Biochemist: The target is a flavin-nucleotide-binding protein from Eggerthellaceae: MAKMPKECQELVNNAYAAAFATCTGDVPNVVPVSMKQAWDDETVMVSDQYLCKSLANLRVNPHVALSVWDEEGGFQVKGTVTYEDEGPRYEQVAAQVQAILSSMGYDYTSKGVCFIHVEEVYSVTPGETAGKRLS

The starting minibinder is: SRKERRKRRMRELAEEIEALLKQLVKSEDPAEDDRLIARIKELIEEFIEVNRQGGDGDFDEELARLKRRGISAMWRKLVLEQKKKAER

The two are predicted to dock like this:
Amino acid sequence: MAKMPKECQELVNNAYAAAFATCTGDVPNVVPVSMKQAWDDETVMVSDQYLCKSLANLRVNPHVALSVWDEEGGFQVKGTVTYEDEGPRYEQVAAQVQAILSSMGYDYTSKGVCFIHVEEVYSVTPGETAGKRLS
Amino acid sequence: SRKERRKRRMRELAEEIEALLKQLVKSEDPAEDDRLIARIKELIEEFIEVNRQGGDGDFDEELARLKRRGISAMWRKLVLEQKKKAER
């Protein structure tokens, strides 16, 4: 639907964490996520093993926001999630996630992966451009 | 005492892991990244084992924080390597 600027994609890939927002009705939930990737210019992948409340919200409301930033500025991506627990892109991500978690001594099996279909991109860099829609 | 020596070893491990994580975050050399990751994994494995032998959980939260930083850094390196390959 909307294309992320290259700088947004780079920040999604490079930032230490992003803030991932979901909601049910008028009750928001925001959690940090670190296993994230600009999958393509219209899709952001998120896979974090501790998204319990976020997953409950996504079952009833697929609309999400993801904010990513560094010391120079940031972006907010808004869109809708497709949650996948099977298929080739899920299997690729799940294998990568499991390998890293296992190397750190976790005994978790990946439950699923969120793919955010990007609909809106905003600047969240403080200053005159804050809140400006970029695509 | 044995308990105090184990706790001192745990603190030494945590400090070394922390230092390597800081180096990994700053590194721009894939060969150095590989060496740092391998060393961090070795030290995390030792930390897990020594903590388990103690049975008291005194370092559970510190271990969790170190693991989280390791996961984040390793994931980022994986994504950046995939990007570099795609650009070739």

Structural biologist: Every structure and effect here comes from comparing computed predictions, not from measurement.

Biochemist: Take binder mutations I48→L, W75→S and K83→N. W75 lies against target M35, M45, Q96, V97 and I100 and hydrogen-bonds to the K36 backbone. I48 grazes target M104 and G105, and K83 has no lasting contact. Does binding improve or worsen?

Structural biologist: It is predicted to worsen greatly, with no reliable bound arrangement. Losing the large tryptophan ring is the likeliest cause, though this mutant doesn't isolate it.

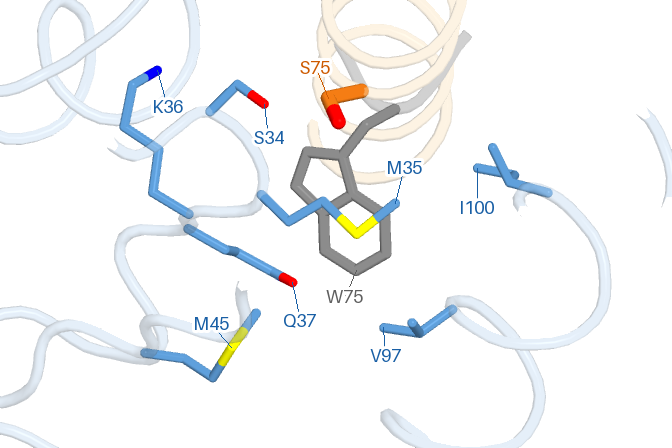
Binder W75→S overlaid on the earlier pose near target M35 and K36, with the old side chain gray, the new orange and target residues blue. Here and below, any dashes link polar atoms that lie close in one sampled model; a bond that most other predictions lack is treated as absent in the text.

Biochemist: Assess whether W75→T with V79→E damages binding. Binder V79 rests against target N13 and Q37, a helical turn from W75.

Structural biologist: It does; predicted binding suffers badly, and the binder's placement becomes uncertain. Threonine probably cannot fill the tryptophan's space, and glutamate adds a charge at a packed position.

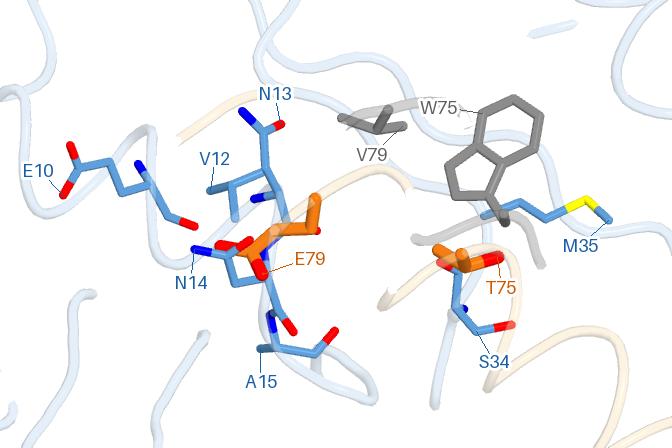
Binder W75→T and V79→E overlaid on the earlier pose, near target N13, N14 and M35.

Biochemist: Is K41→D, I48→L and W75→Y worth pursuing? Position 75 stays aromatic, and K41, on the binder's second helix, touches target S103.

Structural biologist: No, it is expected to bind far worse, with no dependable pose. Tyrosine may not reproduce tryptophan's shape or hydrogen-bond geometry, although the other mutations could contribute.

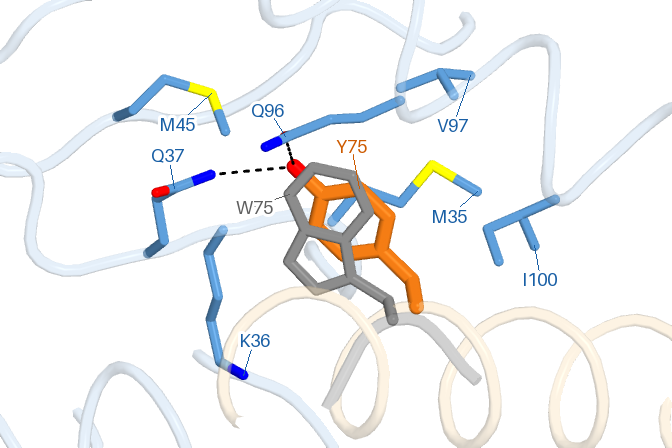
Binder W75→Y among target M35, K36, M45 and I100.

Biochemist: What is the net effect of R68→Y, W75→F and V79→Q? Unlike the other two, binder R68 has no consistent target partner.

Structural biologist: A large predicted loss, again without a convincing complex. Phenylalanine is smaller than tryptophan and lacks the ring NH that bonds to the target's K36 backbone, which may be part of the reason.

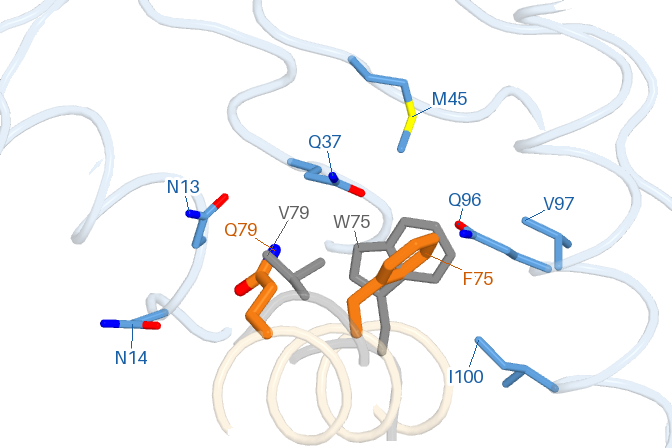
Binder W75→F and V79→Q near target N13, Q37 and M45.

Biochemist: Do I71→L, M74→H and L78→F improve or worsen binding? Along the binder's third helix, I71 meets target M35, I100, L101, M104 and Y106, M74 meets I100 and M104, and L78 meets Q96.

Structural biologist: They sharply worsen predicted binding, leaving no trustworthy contacts to inspect. Altered branching, a more polar histidine and a bulkier ring could each disturb the fit to this largely hydrophobic surface.

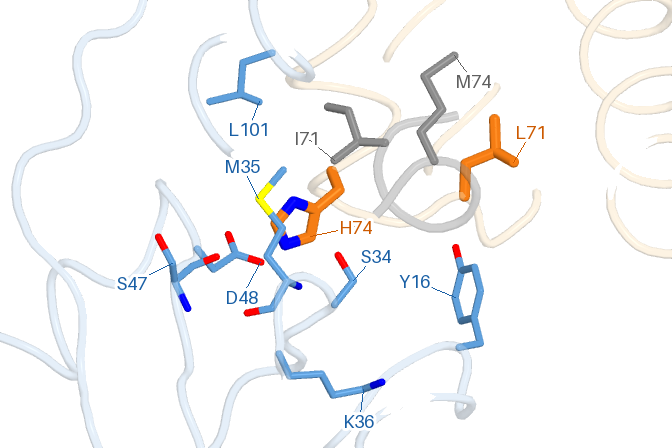
Binder I71→L and M74→H overlaid on the earlier pose, near target Y16, M35 and L101.

Biochemist: Does W75→L alone damage binding? It replaces the ring lying against target M35, M45 and I100.

Structural biologist: It does; modelled binding suffers severely, and no clear pose emerges. This isolates position 75, where hydrophobicity alone seems insufficient. Every replacement tried lacks tryptophan's broad double ring, which probably matters together with its hydrogen bond.

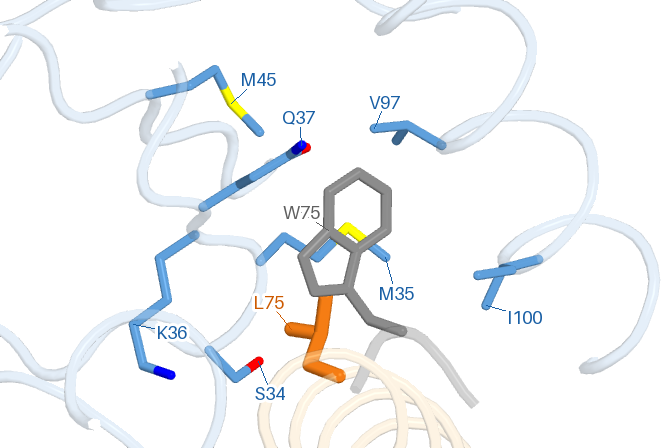
Binder W75→L overlaid on the earlier pose, near target M35, K36 and M45.

Biochemist: Is G70→A worth pursuing? This glycine in the binder's third helix only brushes target M104.

Structural biologist: Yes, it is predicted to bind better, and replaces the starting sequence as the best design so far. Alanine still only brushes M104, and binder W75 loses contact with target Q96, so contacts don't explain the gain. Alanine may steady the helix better than flexible glycine.

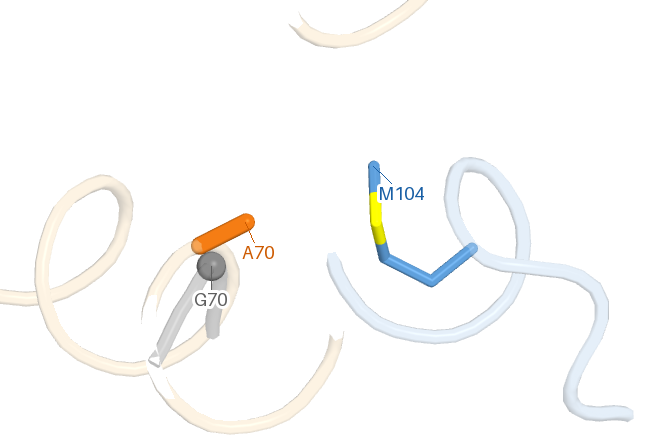
Binder G70→A beside target M104.

Biochemist: What is the net effect of adding I71→V, S72→G and V79→A? Here I71 touches target I100, L101, M104 and Y106, S72 touches Y16, and V79 touches N13 and Q37.

Structural biologist: A large loss in computed binding. V71 keeps those partners and adds target M35, but G72 loses Y16 and A79 loses N13. Smaller side chains probably pack less fully, and glycine may loosen the helix.

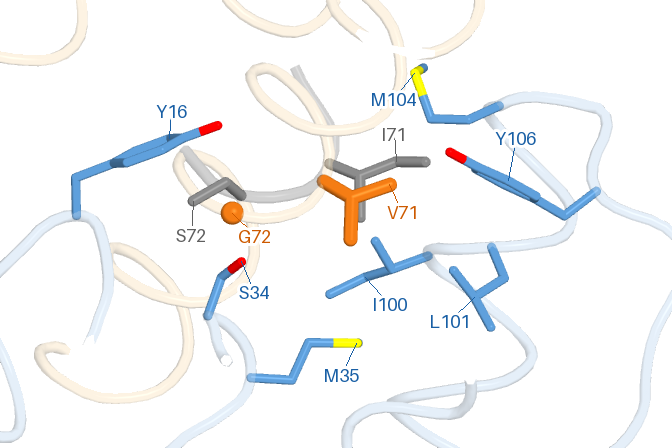
Binder I71→V and S72→G near target Y16, M35 and M104.

Biochemist: Can you tell me whether I71→Y with M74→Y improves or worsens binding? Both binder residues lean on target I100 and M104.

Structural biologist: It worsens predicted binding substantially. Y74 keeps those contacts, but Y71 loses both while reaching target M35, and binder K41 leaves target S103. The hydroxyl-bearing rings may be too bulky for this patch.

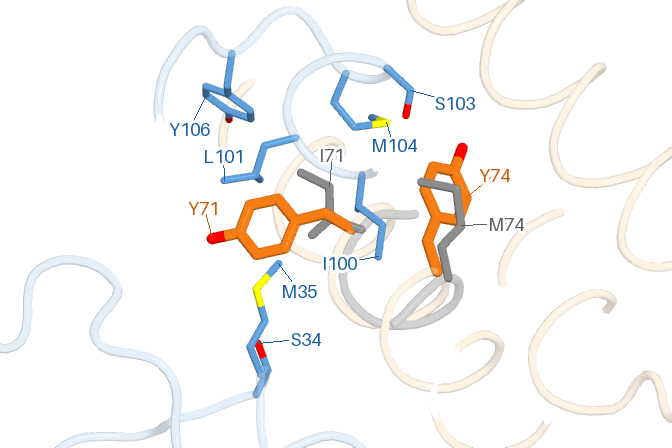
Binder I71→Y and M74→Y near target M35, I100, M104 and Y106.

Biochemist: Assess whether E15→R, S72→I and E81→K damage binding. Binder S72 touches target Y16, while neither glutamate consistently reaches the target.

Structural biologist: They don't; predicted binding improves, and all three are carried forward. I72 sits against target S34 as well as Y16, and a larger nonpolar side chain plausibly suits the tyrosine ring. R15 and K81 make no lasting contact, but their charge reversals may contribute.

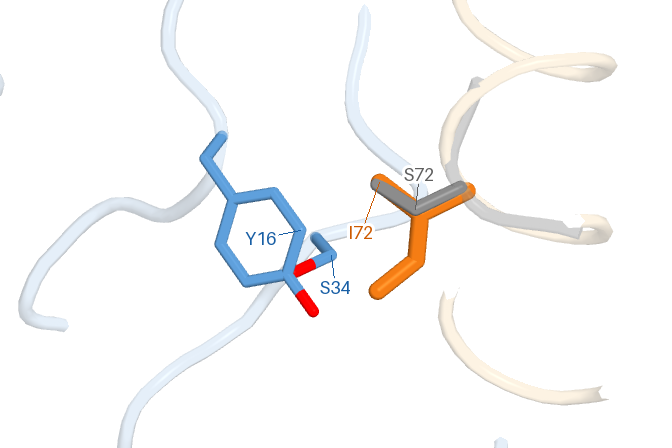
Binder S72→I beside target Y16 and S34.

Biochemist: Is E45→A with V50→L worth pursuing? Both lie on the binder's second helix without regular target contact.

Structural biologist: Yes, this mutant is expected to bind better and becomes the best design so far. Neither new residue engages the target, so contacts offer no explanation. Alanine and leucine both favor helices and might stabilize the binder itself.

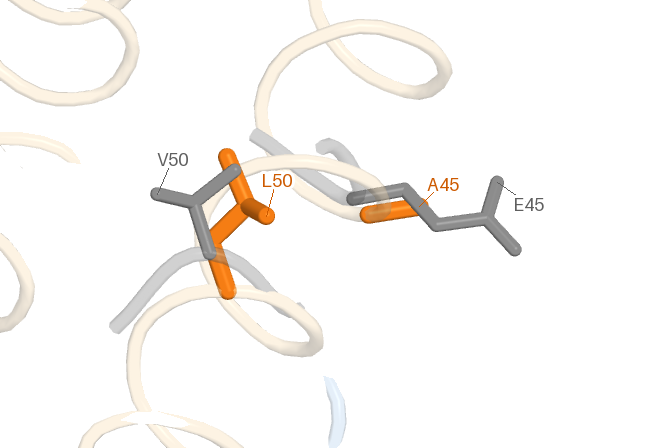
Binder E45→A and V50→L, with no target residue close enough to draw.

Biochemist: What is the net effect of L80→T on that design? Binder L80 skims target N13 and N14.

Structural biologist: Essentially none is predicted, so leucine stays. T80 hydrogen-bonds to target N14, while binder Q82 switches its hydrogen bond from target Q96 to Q37. A new bond at the rim may merely replace one to water.

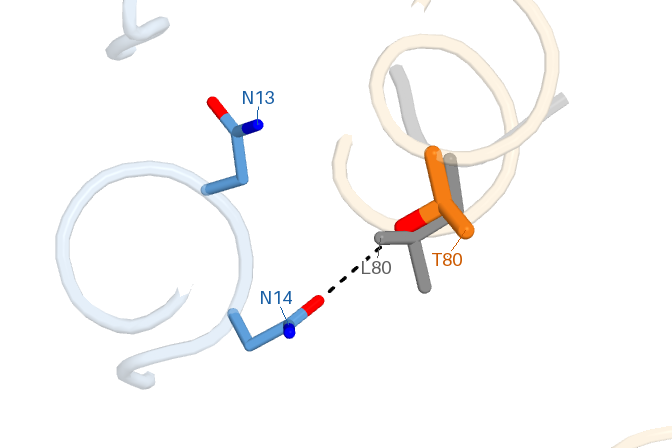
Binder L80→T beside target N13 and N14.

Biochemist: Do K67→R, R76→M and K83→Y improve or worsen binding? K67 touches target M104 and Y106 and hydrogen-bonds to the M104 backbone. R76 bonds to target N14's side chain and backbone, and K83 grazes N13.

Structural biologist: They worsen it drastically in the prediction, leaving the pose unresolved. Methionine cannot donate arginine's hydrogen bonds, a plausible cause, though either accompanying mutation could also interfere.

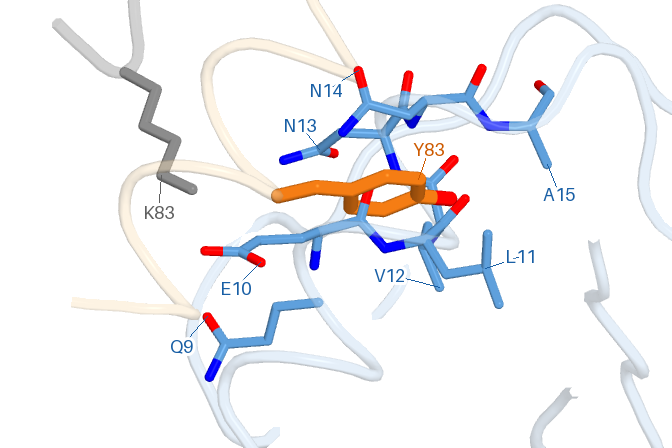
Binder K83→Y overlaid on the earlier pose, near target E10, N13 and N14.

Biochemist: Assess whether M74→R with Q82→M damages binding. M74 covers target I100 and M104, and Q82 hydrogen-bonds to target Q96.

Structural biologist: It does; computed binding suffers greatly. M82 gains contacts with target W39, M45, R89, Q92 and V93, while R74 trades M104 for a hydrogen bond to S103. Binder W75 also loses target I100. I infer that the binder shifts, and the new contacts don't repay the disturbed central packing.

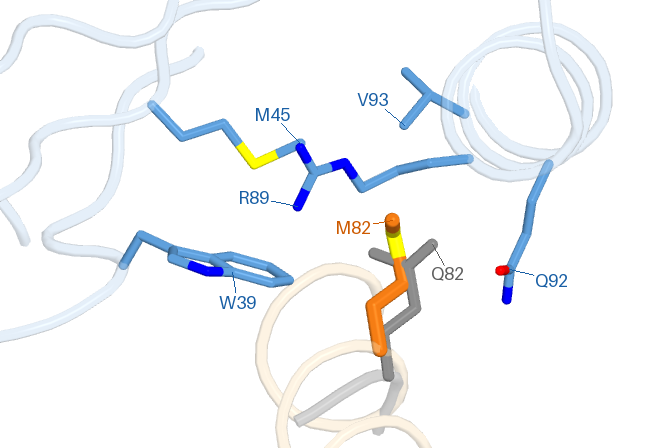
Binder Q82→M near target W39, M45 and V93, with the old binder overlaid on the new pose.

Biochemist: Is L80→Y worth pursuing, given that leucine's light touch on target N13 and N14?

Structural biologist: Not for binding, which is predicted to stay about the same. Y80 finds no stable partner, binder W75 loses target V97, and Q82 loses its bond to target Q96. As with threonine, position 80 seems too peripheral to matter much.

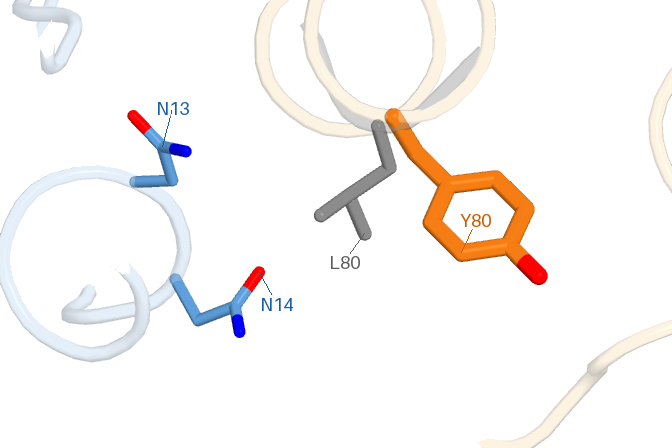
Binder L80→Y near target N13 and N14.

Biochemist: What is the net effect of L78→S, V79→I and Q82→R? L78 lies against target Q96, Q82 bonds to it, and V79 meets target N13 and Q37.

Structural biologist: A loss in predicted binding. S78 and I79 keep the same partners, R82 bonds to target Q37 instead, and binder I71 loses target M35. Serine may offer less packing and helix support than leucine, but its effect isn't isolated.

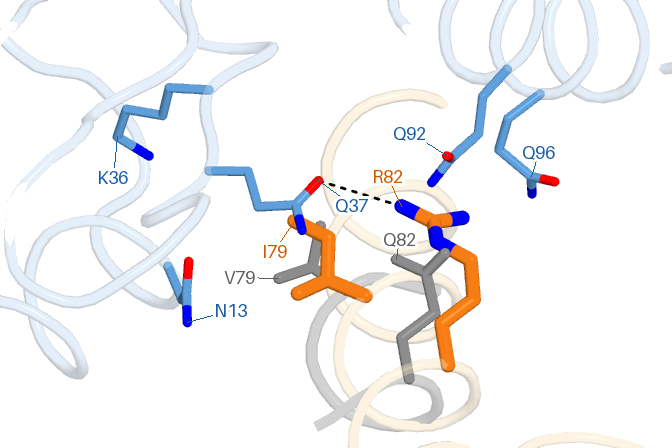
Binder V79→I and Q82→R near target N13, Q37 and Q96.

Biochemist: Do K67→H, I72→R and M74→E improve or worsen binding? K67 engages target M104 and Y106, I72 engages Y16 and S34, and M74 engages I100 and M104.

Structural biologist: They are predicted to worsen it greatly. All three retain their partners, including the backbone hydrogen bond from position 67, though binder I44 loses target M104. Placing charges against nonpolar surfaces probably costs hydration that these contacts cannot replace.

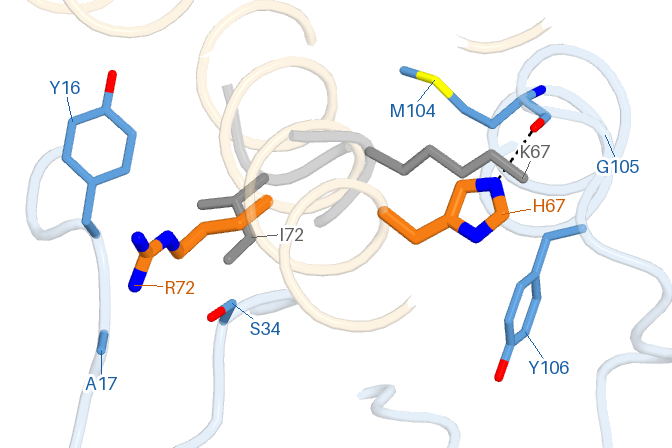
Binder K67→H and I72→R near target Y16, S34, M104 and Y106.

Biochemist: Assess whether D33→S, R68→Q and M74→Q damage binding. Of these binder residues, only M74 holds steady contacts, with target I100 and M104.

Structural biologist: They do; modelled binding suffers. Q74 keeps I100 but loses M104, Q68 grazes target Y16, and S33 remains uninvolved. Polar glutamine probably suits this patch less than methionine, although position 74 is never mutated alone.

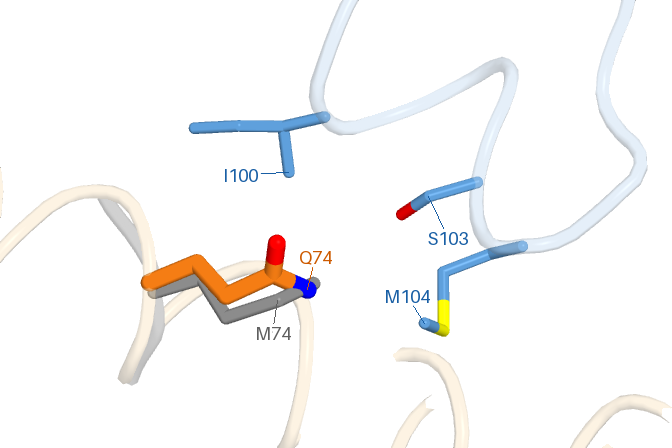
Binder M74→Q near target I100, S103 and M104.

Biochemist: Is R69→V worth pursuing? Binder R69 just reaches target Y16.

Structural biologist: Not for binding; the prediction is essentially unchanged, so arginine stays. Valine has the same marginal contact, suggesting that this side chain contributes little.

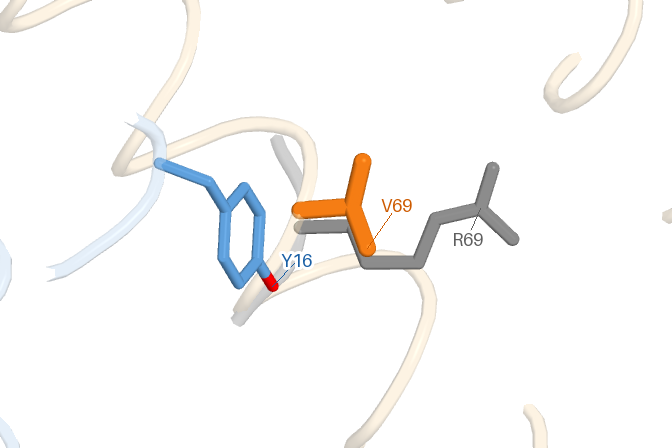
Binder R69→V beside target Y16.

Biochemist: Which design is best overall?

Structural biologist: The one carrying E15→R, E45→A, V50→L, G70→A, S72→I and E81→K. Its interface is confidently modelled, and it is predicted to bind far better than the start.

Its sequence is: SRKERRKRRMRELAREIEALLKQLVKSEDPAEDDRLIARIKELIAEFIELNRQGGDGDFDEELARLKRRAIIAMWRKLVLKQKKKAER

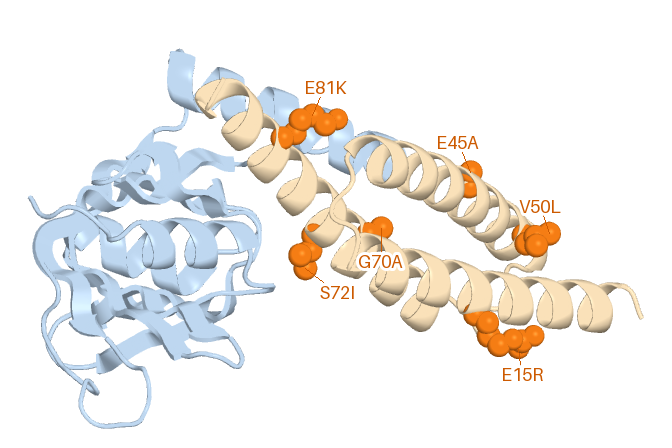
The final complex, with the target pale blue, the binder pale orange and side chains that differ from the start as orange spheres.

Biochemist: What does this target want from a binder?

Structural biologist: The predictions favor a helix presenting tryptophan at 75, against target M35, M45, V97 and I100 and hydrogen-bonded to the K36 backbone. Beside it, they favor nonpolar I71 and M74 on the patch around target I100 and M104, I72 on Y16 and S34, L78 on Q96, and V79 on N13 and Q37. At the rim, binder K67, R76 and Q82 supply hydrogen bonds to the target's M104 backbone, N14 and Q96 respectively, while binder K41 and I44 add packing from the second helix.

Alanine is favored over glycine at 70, and positions 69 and 80 tolerate the replacements tried. The predictions argue most directly against replacing W75. Less certainly, because the mutations come in groups, they argue against polar or charged residues at 74, arginine at 72, bulky rings at 71 and 74, and shrinking the helix's contact residues.